# Minibinder variants against an actinomycete sigma factor

The target is an RNA polymerase sigma factor from Actinomycetes.

Target sequence: MSFEDEQDDAVRALAARLVAGDETALEEIYDRWSALVHTYALRALRDPHDAEDVTQQVFVAAWRSRHTLTPSPAALPAWLLGIARHKVADARAARARDADRVAAVVSLPGAHDGSDQSVDDDVAERLVVRQAVDELPDPRRTIMFLAFWEERSHAEIAETVGLPLGTVKSHVRRGLIKLHQQLEGVRHESR

Starting binder: SRIAEELKKVIEQARRYQEAVKKNPKYKDAEEPMEELLEGLEKLQEGGLDMDEILDVADDLFSALRKMKEAGGGAFADLSERVRAFMLTYI

Computed backbone of the complex, before any changes:
């Protein structure tokens, strides 16, 4: 029995325990996949507090909907992200109503339709990218996050992290090259 | 190419936002940064940029997005995400 078979069996068993109503399974599932769900929500909402709220809602909904889960090695993360997609859509709709004068004009069909297959593929690619950034060593990880997720200028980043501007730009350059190489591998395999 | 196709989609989305901004006086202050955003995206579309030039364009794009956020708040969040994703995945 390989290491991968042992992990698959453990995930299947965890899913079966959840379906059977074992509350400790929910705690284990939260420990293993809350970071993935939080990452999805944070990318979609770009607000850490809203992302935390959605993450909590996902696991509450997962418990209430546990009977819809078919135990299998791949089911848990896909199922949790499916729930997350719905909770994110709800949060986005609430934001759009708050900014409805412009949001009604700019919320065209296809802009962020959550049921669109193209949108789902984009989300998965974004999760791979975010994970790849999270795996970079500091200070590069922090610099990439500030540049792309907090949209700070390179000069502002340099002041924040205490590094010369040229060094910050070098980290962004190297970060983009690394991400591009990793995504080329992923896109090649998926075609 | 796939990069050119994705950039075309980003530019088309940005143009739809620009039209909406022009029609709504509430977002008057977003008109100039929206134009700046489109200029940066069009530079990428023209091609021929080395990596240092691409980094300068990225800085300009995110400065424009931040100015738009200051002008219109969350109304531009989906466009911001689309531009970020493009810069990270196709450049």
């Amino acid at each position: 029995m390989s290491f991968e078979d042992e992990q698959d069996d453990a995930v299947r068993a965890l899913a079966a325990r959840l379906v059977a109503g074992d509350e400790t399974a929910l705690e284990e599932i939260y420990d293993r996949w809350s970071a993935l769900v939080h990452t999805y929500a944070l990318r979609a909402l770009r607000d850490p507090h809203d992302a935390e709220d959605v993450t909590q809602q996902v696991f509450v909904a997962a418990w209430r909907s546990r009977h819809t889960l078919t135990p299998s090695p791949a089911a848990l993360p896909a199922w949790l992200l499916g729930i997350a997609r719905h909770k994110v859509a709800d949060a986005r709709a609430a934001r759009a109503r708050d900014a409805d004068r412009v949001a009604a004009v700019v919320s065209l069909p296809g802009a962020h339709d959550g049921s669109d297959q193209s949108v789902d593929d984009d989300v998965a690619e974004r999760l791979v990218v975010r994970q790849a950034v999270d795996e970079l060593p500091d200070p590069r990880r922090t610099i990439m996050f500030l540049a792309f997720w907090e949209e700070r200028s390179h000069a502002e980043i340099a002041e924040t992290v205490g590094l010369p501007l040229g060094t910050v730009k070098s980290h962004v350059r190297r970060g983009l090259i690394k991400l591009h190489q990793q995504l080329e591998g992923v896109r090649h395999e998926s075609r | 190419s796939r990069i050119a196709e994705e950039l075309k989609k980003v530019i088309e989305q940005a143009r739809r936002y620009q039209e909406a901004v022009k029609k709504n006086p509430k977002y008057k202050d977003a008109e100039e940064p929206m134009e700046e955003l489109l200029e940066g995206l069009e530079k990428l579309q023209e091609g021929g940029l080395d990596m240092d030039e691409i980094l300068d364009v990225a800085d300009d794009l995110f400065s424009a997005l931040r100015k738009m956020k200051e002008a219109g708040g969350g109304a531009f969040a989906d466009l911001s995400e689309r531009v970020r994703a493009f810069m990270l995945t196709y450049i």

All structures and binding outcomes here are computed predictions, with no measurements behind them.

## Round 1: Thr89→His

Thr89, on binder helix 4, rests against target Glu125 and Leu183, and its backbone hydrogen-bonds to Arg187. The model suggests that Thr89→His lowers affinity, so the starting binder remains the parent. No reliable bound structure emerges; a rigid ring may fit poorly here.

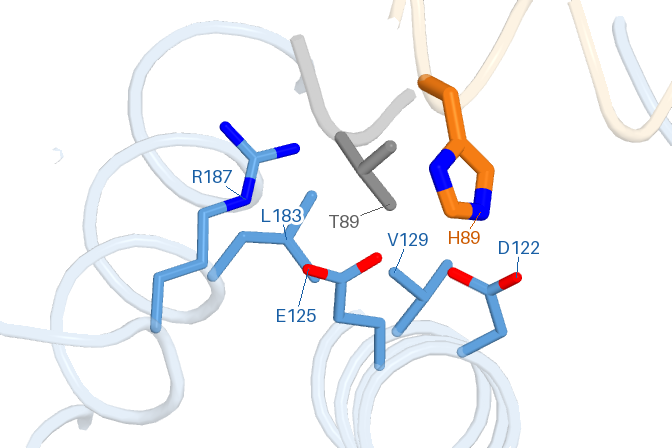
Thr89→His, with the old side chain gray, the new one orange, and target Glu125, Leu183 and Arg187 blue. Throughout, dashed lines are the polar contacts of just the one model drawn; only those that persist from model to model count as bonds in the text.

## Round 2: Ala77→Lys

Ala77, on binder helix 4, only grazes target Arg46. With Ala77→Lys, the binder is predicted to bind less tightly, and the edit is dropped. Its placement is uncertain, but lysine could be repelled by that arginine.

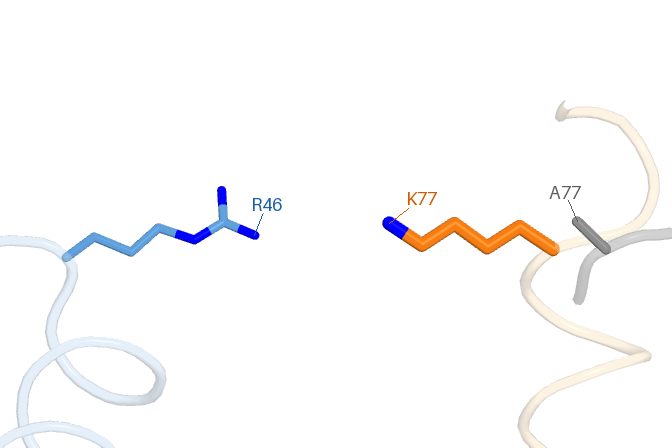
Ala77→Lys beside target Arg46.

## Round 3: Arg2→Trp + Leu55→Trp

Binder Arg2, on helix 1, lies against the like-charged target Arg187, while binder Leu55, on helix 3, touches target His154 and Val172. The pair is predicted to compromise binding severely and is discarded. The complex cannot be modelled confidently. Tryptophan may crowd the interface, though neither edit is tested alone.

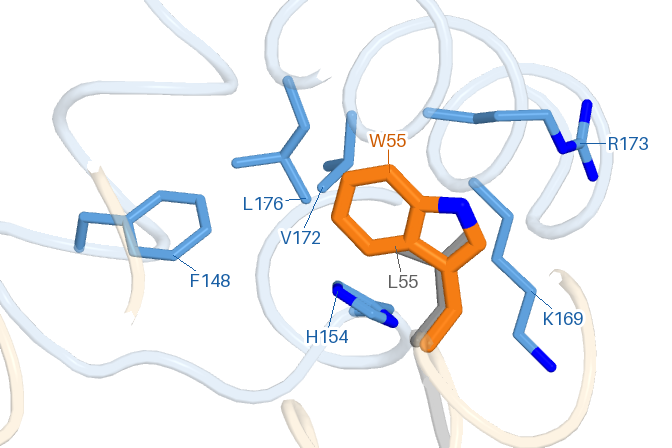
Leu55→Trp overlaid on the parent's pose, with target His154, Lys169 and Val172.

## Round 4: Thr89→Lys

The parent's Thr89 contacts target Glu125, Leu183 and Arg187. The model suggests that Thr89→Lys leaves affinity about where it was, so threonine stays. Lysine keeps the packing and forms a salt bridge with target Glu125, but the backbone hydrogen bond to Arg187 disappears. Gain and loss may cancel.

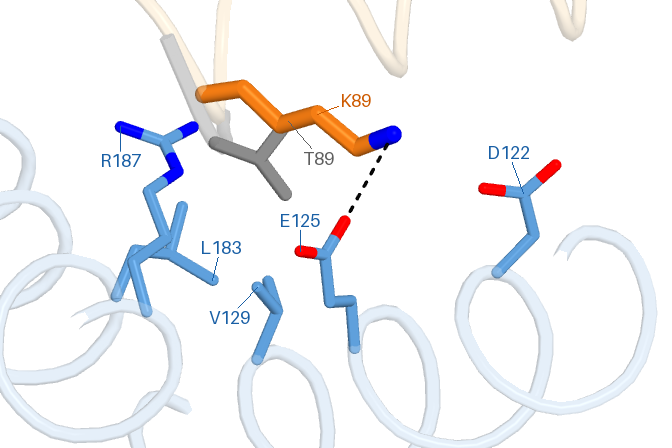
Thr89→Lys with target Glu125, Leu183 and Arg187.

## Round 5: Arg66→Lys

Arg66, on binder helix 3, hydrogen-bonds to the backbone of target Glu151 and forms a salt bridge with Glu156. With Arg66→Lys, predicted binding is weaker, and arginine is retained. No dependable pose is available. Since lysine preserves the charge, arginine's reach and branched hydrogen-bonding group probably matter for engaging both partners.

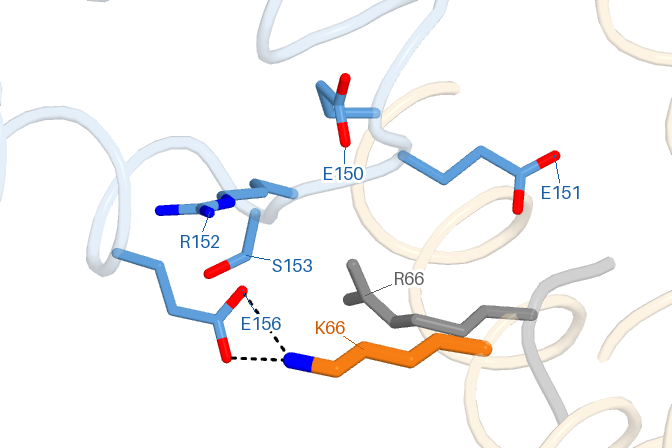
Arg66→Lys with target Glu151 and Glu156.

## Round 6: Asp59→Pro + Thr89→Ser

Asp59, on binder helix 3, touches target Ser153 and His154 and hydrogen-bonds to the latter's backbone. Binder Thr89 meets target Glu125, Leu183 and Arg187. Together the edits sharply compromise computed binding, and neither is kept. The new contacts are unresolved. Proline would remove the side-chain hydrogen bond and could distort the helix, but serine may also contribute.

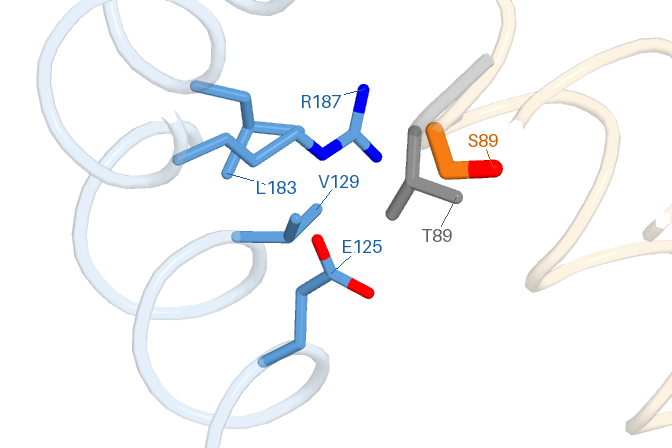
Thr89→Ser overlaid on the parent's pose, with target Glu125, Leu183 and Arg187.

## Round 7: Glu81→Gln

Glu81, on binder helix 4, forms a salt bridge with target Arg126. The model suggests that Glu81→Gln leaves affinity lower than before, so the parent stands. The variant has no trustworthy pose, but glutamine is similar in size and uncharged, which points to the lost attraction.

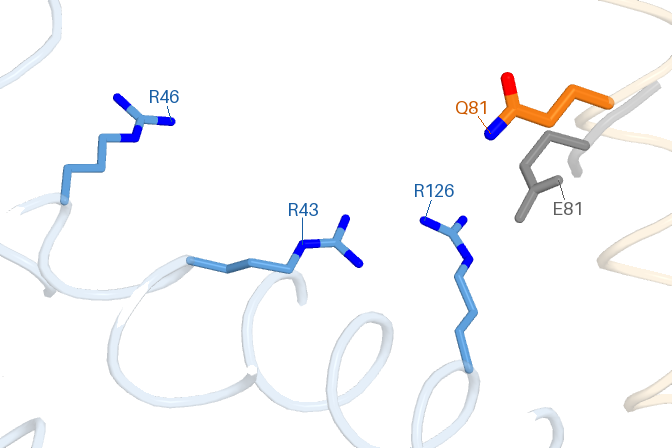
Glu81→Gln with target Arg43, Arg46 and Arg126.

## Round 8: Arg2→Asp + Ala85→Phe

Binder Arg2 sits beside target Arg187, and binder Ala85, on helix 4, scarcely reaches target Arg126. With both edits, the binder is predicted to bind more tightly and becomes the parent.

Asp2 forms a salt bridge with target Arg191, while Phe85 lies across target Glu125, Arg126 and Val129. Nearby, binder Ser80 gains a hydrogen bond to target Glu151, and binder Arg84 trades packing against target Trp149 for Glu151. Relief of repulsion and added buried surface are both plausible causes, and their shares cannot be separated.

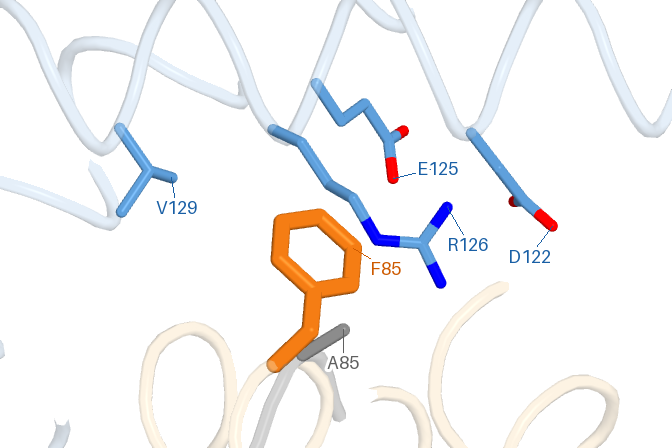
Ala85→Phe with target Glu125, Arg126 and Val129.

## Round 9: Phe62→His

Phe62, on binder helix 3, sits against target Ala147, Phe148 and Glu151. Phe62→His is predicted to boost binding and is carried forward. Histidine keeps these neighbours and hydrogen-bonds to the backbone of target Ala147, so a polar ring may suit the site. Other contacts shift too: binder Leu65 now touches target Glu151, while binder Ser80 loses its bond to it.

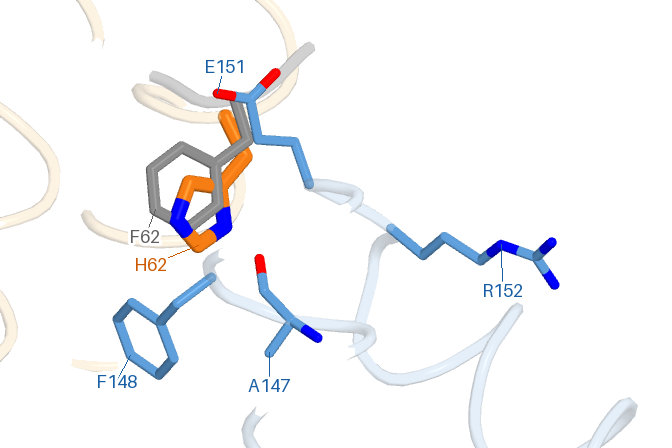
Phe62→His with target Ala147, Phe148 and Glu151.

## Round 10: Arg82→Asp

Arg82, on binder helix 4, holds a positive charge near target Arg126. The model suggests that Arg82→Asp raises affinity, and the edit joins the parent. Aspartate forms a salt bridge with that arginine, probably turning repulsion into attraction.

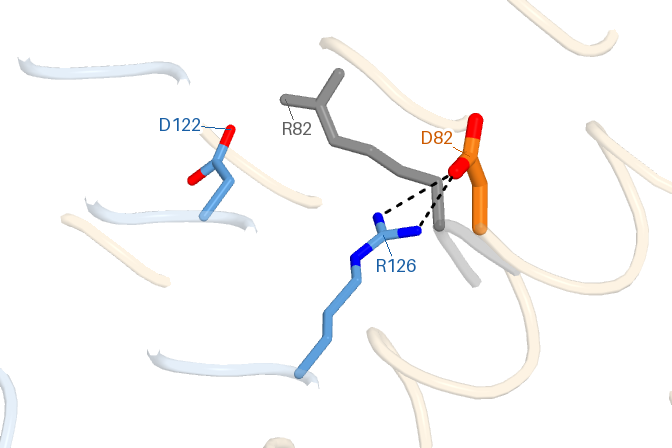
Arg82→Asp with target Asp122 and Arg126.

## Round 11: Leu55→Ile + Thr89→Ile

Binder Leu55 now contacts target His154, Lys169 and Val172, and binder Thr89 touches target Leu183. With both edits, the binder is expected to bind about as tightly, and the parent is unchanged. Ile55 meets target Lys169 and Arg173, Ile89 stays against target Leu183, and binder Asp59 loses a hydrogen bond to target His154. Both sites seem to tolerate isoleucine, although opposing effects could be hidden.

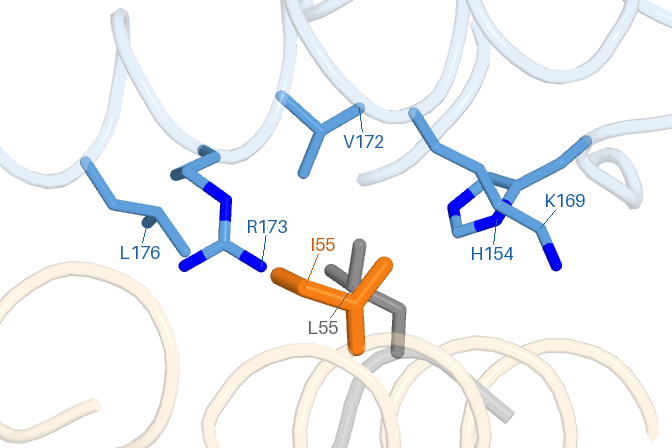
Leu55→Ile with target His154, Lys169, Val172 and Arg173.

## Round 12: Leu55→Arg

The parent's Leu55 lies among target His154, Lys169 and Val172. Leu55→Arg is predicted to compromise binding heavily and is set aside. No convincing complex results. Arginine likely brings a long, charged side chain into a partly nonpolar patch flanked by the target's positive Lys169 and Arg173.

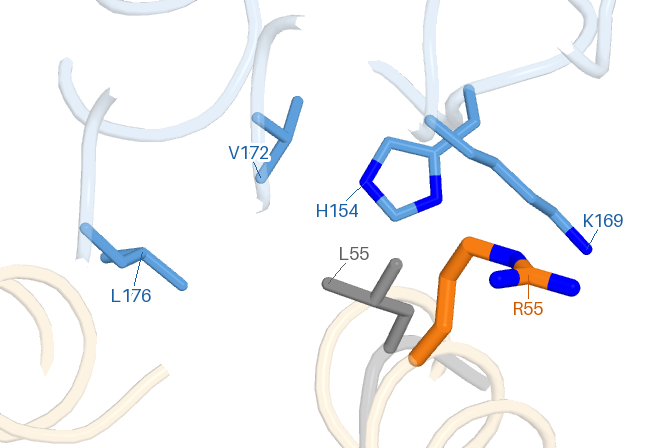
Leu55→Arg overlaid on the parent's pose, with target His154, Lys169, Val172 and Leu176.

## Round 13: His62→Phe

Binder His62 touches target Ala147, Phe148 and Glu151, hydrogen-bonding to the backbone of Ala147. The model suggests that His62→Phe leaves affinity roughly unchanged, so histidine stays. Phenylalanine loses the Ala147 contacts, while binder Ser80 regains its bond to target Glu151, perhaps compensating. The contacts do not explain the difference from round 9, and histidine's advantage is uncertain.

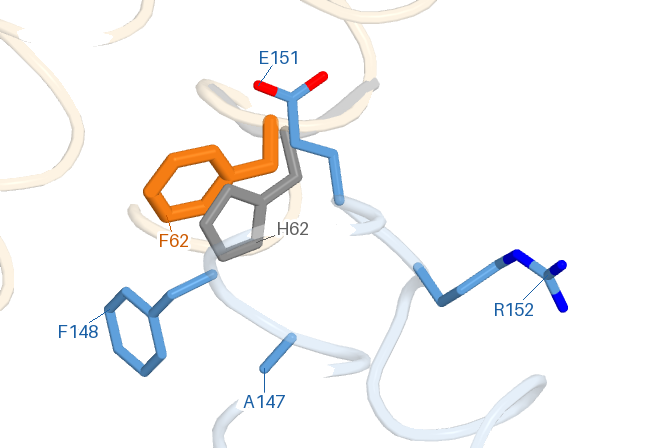
His62→Phe with target Ala147, Phe148 and Glu151.

## Round 14: Glu81→Asp

In this parent, Glu81 only brushes target Arg126. With Glu81→Asp, modelled binding is about as tight, and glutamate is retained. Aspartate makes similarly marginal contact. Read alongside round 7, this suggests that charge matters more than length, though binder Asp82 may now share the role.

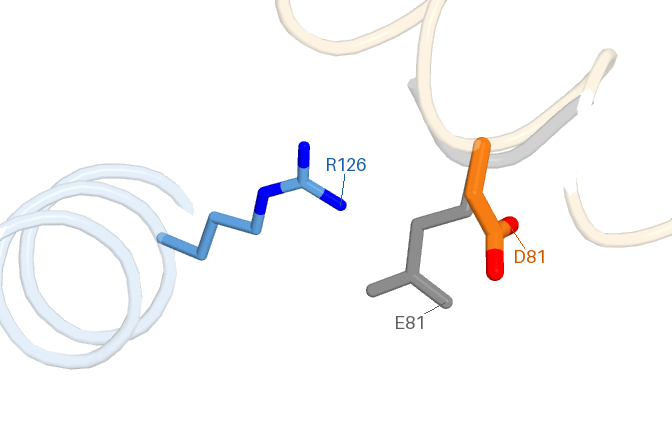
Glu81→Asp beside target Arg126.

## Round 15: Ala58→Phe

Ala58, on binder helix 3, makes no consistent contact with the target. Ala58→Phe is predicted to boost binding and is kept. The new ring packs against target Phe148, probably covering nonpolar surface that alanine cannot reach.

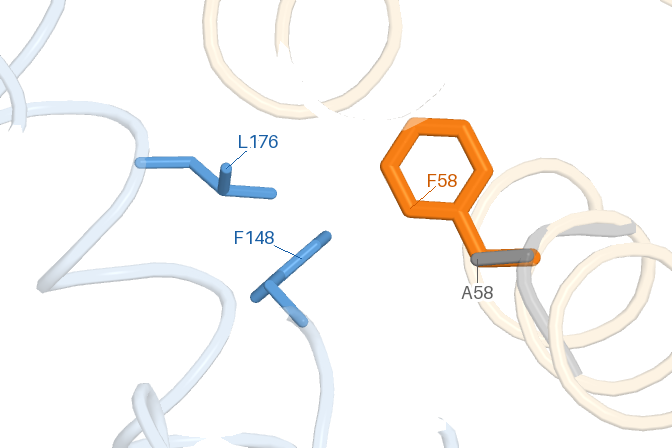
Ala58→Phe with target Phe148 and Leu176.

## Final design

The best design carries Arg2→Asp + Ala58→Phe + Phe62→His + Arg82→Asp + Ala85→Phe. Its predicted binding is far better than that of the starting binder, and its interface is modelled with confidence.

Final sequence: SDIAEELKKVIEQARRYQEAVKKNPKYKDAEEPMEELLEGLEKLQEGGLDMDEILDVFDDLHSALRKMKEAGGGAFADLSEDVRFFMLTYI

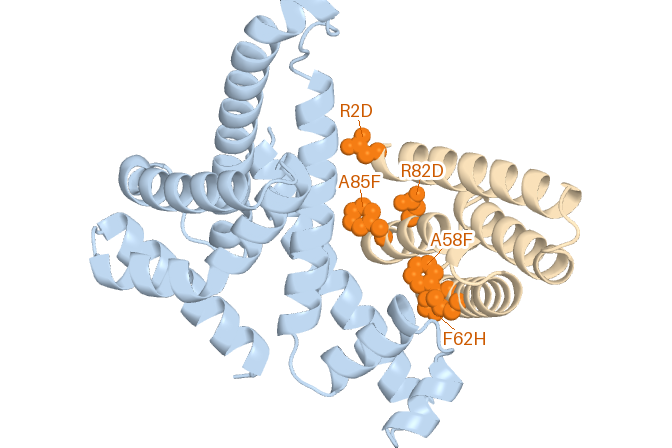
The final complex, with the target pale blue, the binder pale orange and side chains that differ from the start as orange spheres.

## What the predictions favor

Binder helices 3 and 4 carry the interface. Phe58, His62, Arg84, Met87 and Leu88 gather around target Phe148, with Leu88 also reaching target Val129, Trp149 and Leu179; binder positions 84, 87 and 88 are untested. The predictions favor phenylalanine at 58, either histidine or phenylalanine at 62, and a medium-sized aliphatic residue at 55. Phe85 and Asp2 are favored as a pair.

Around this core, the predictions favor complementary charge. Acidic residues at binder positions 81 and 82 face target Arg126, and arginine at 66 spans target Glu151 and Glu156. The final model also pairs binder Asp56 with target Lys169 and hydrogen-bonds binder Asp59 to target His154.

The predictions argue against positive charge at binder positions 55, 77 and 82, all near basic target residues, and against Lys66, Gln81 and His89 in the binder. Tryptophan at 2 or 55 and proline at 59 are also suspect, although each appears only alongside another edit.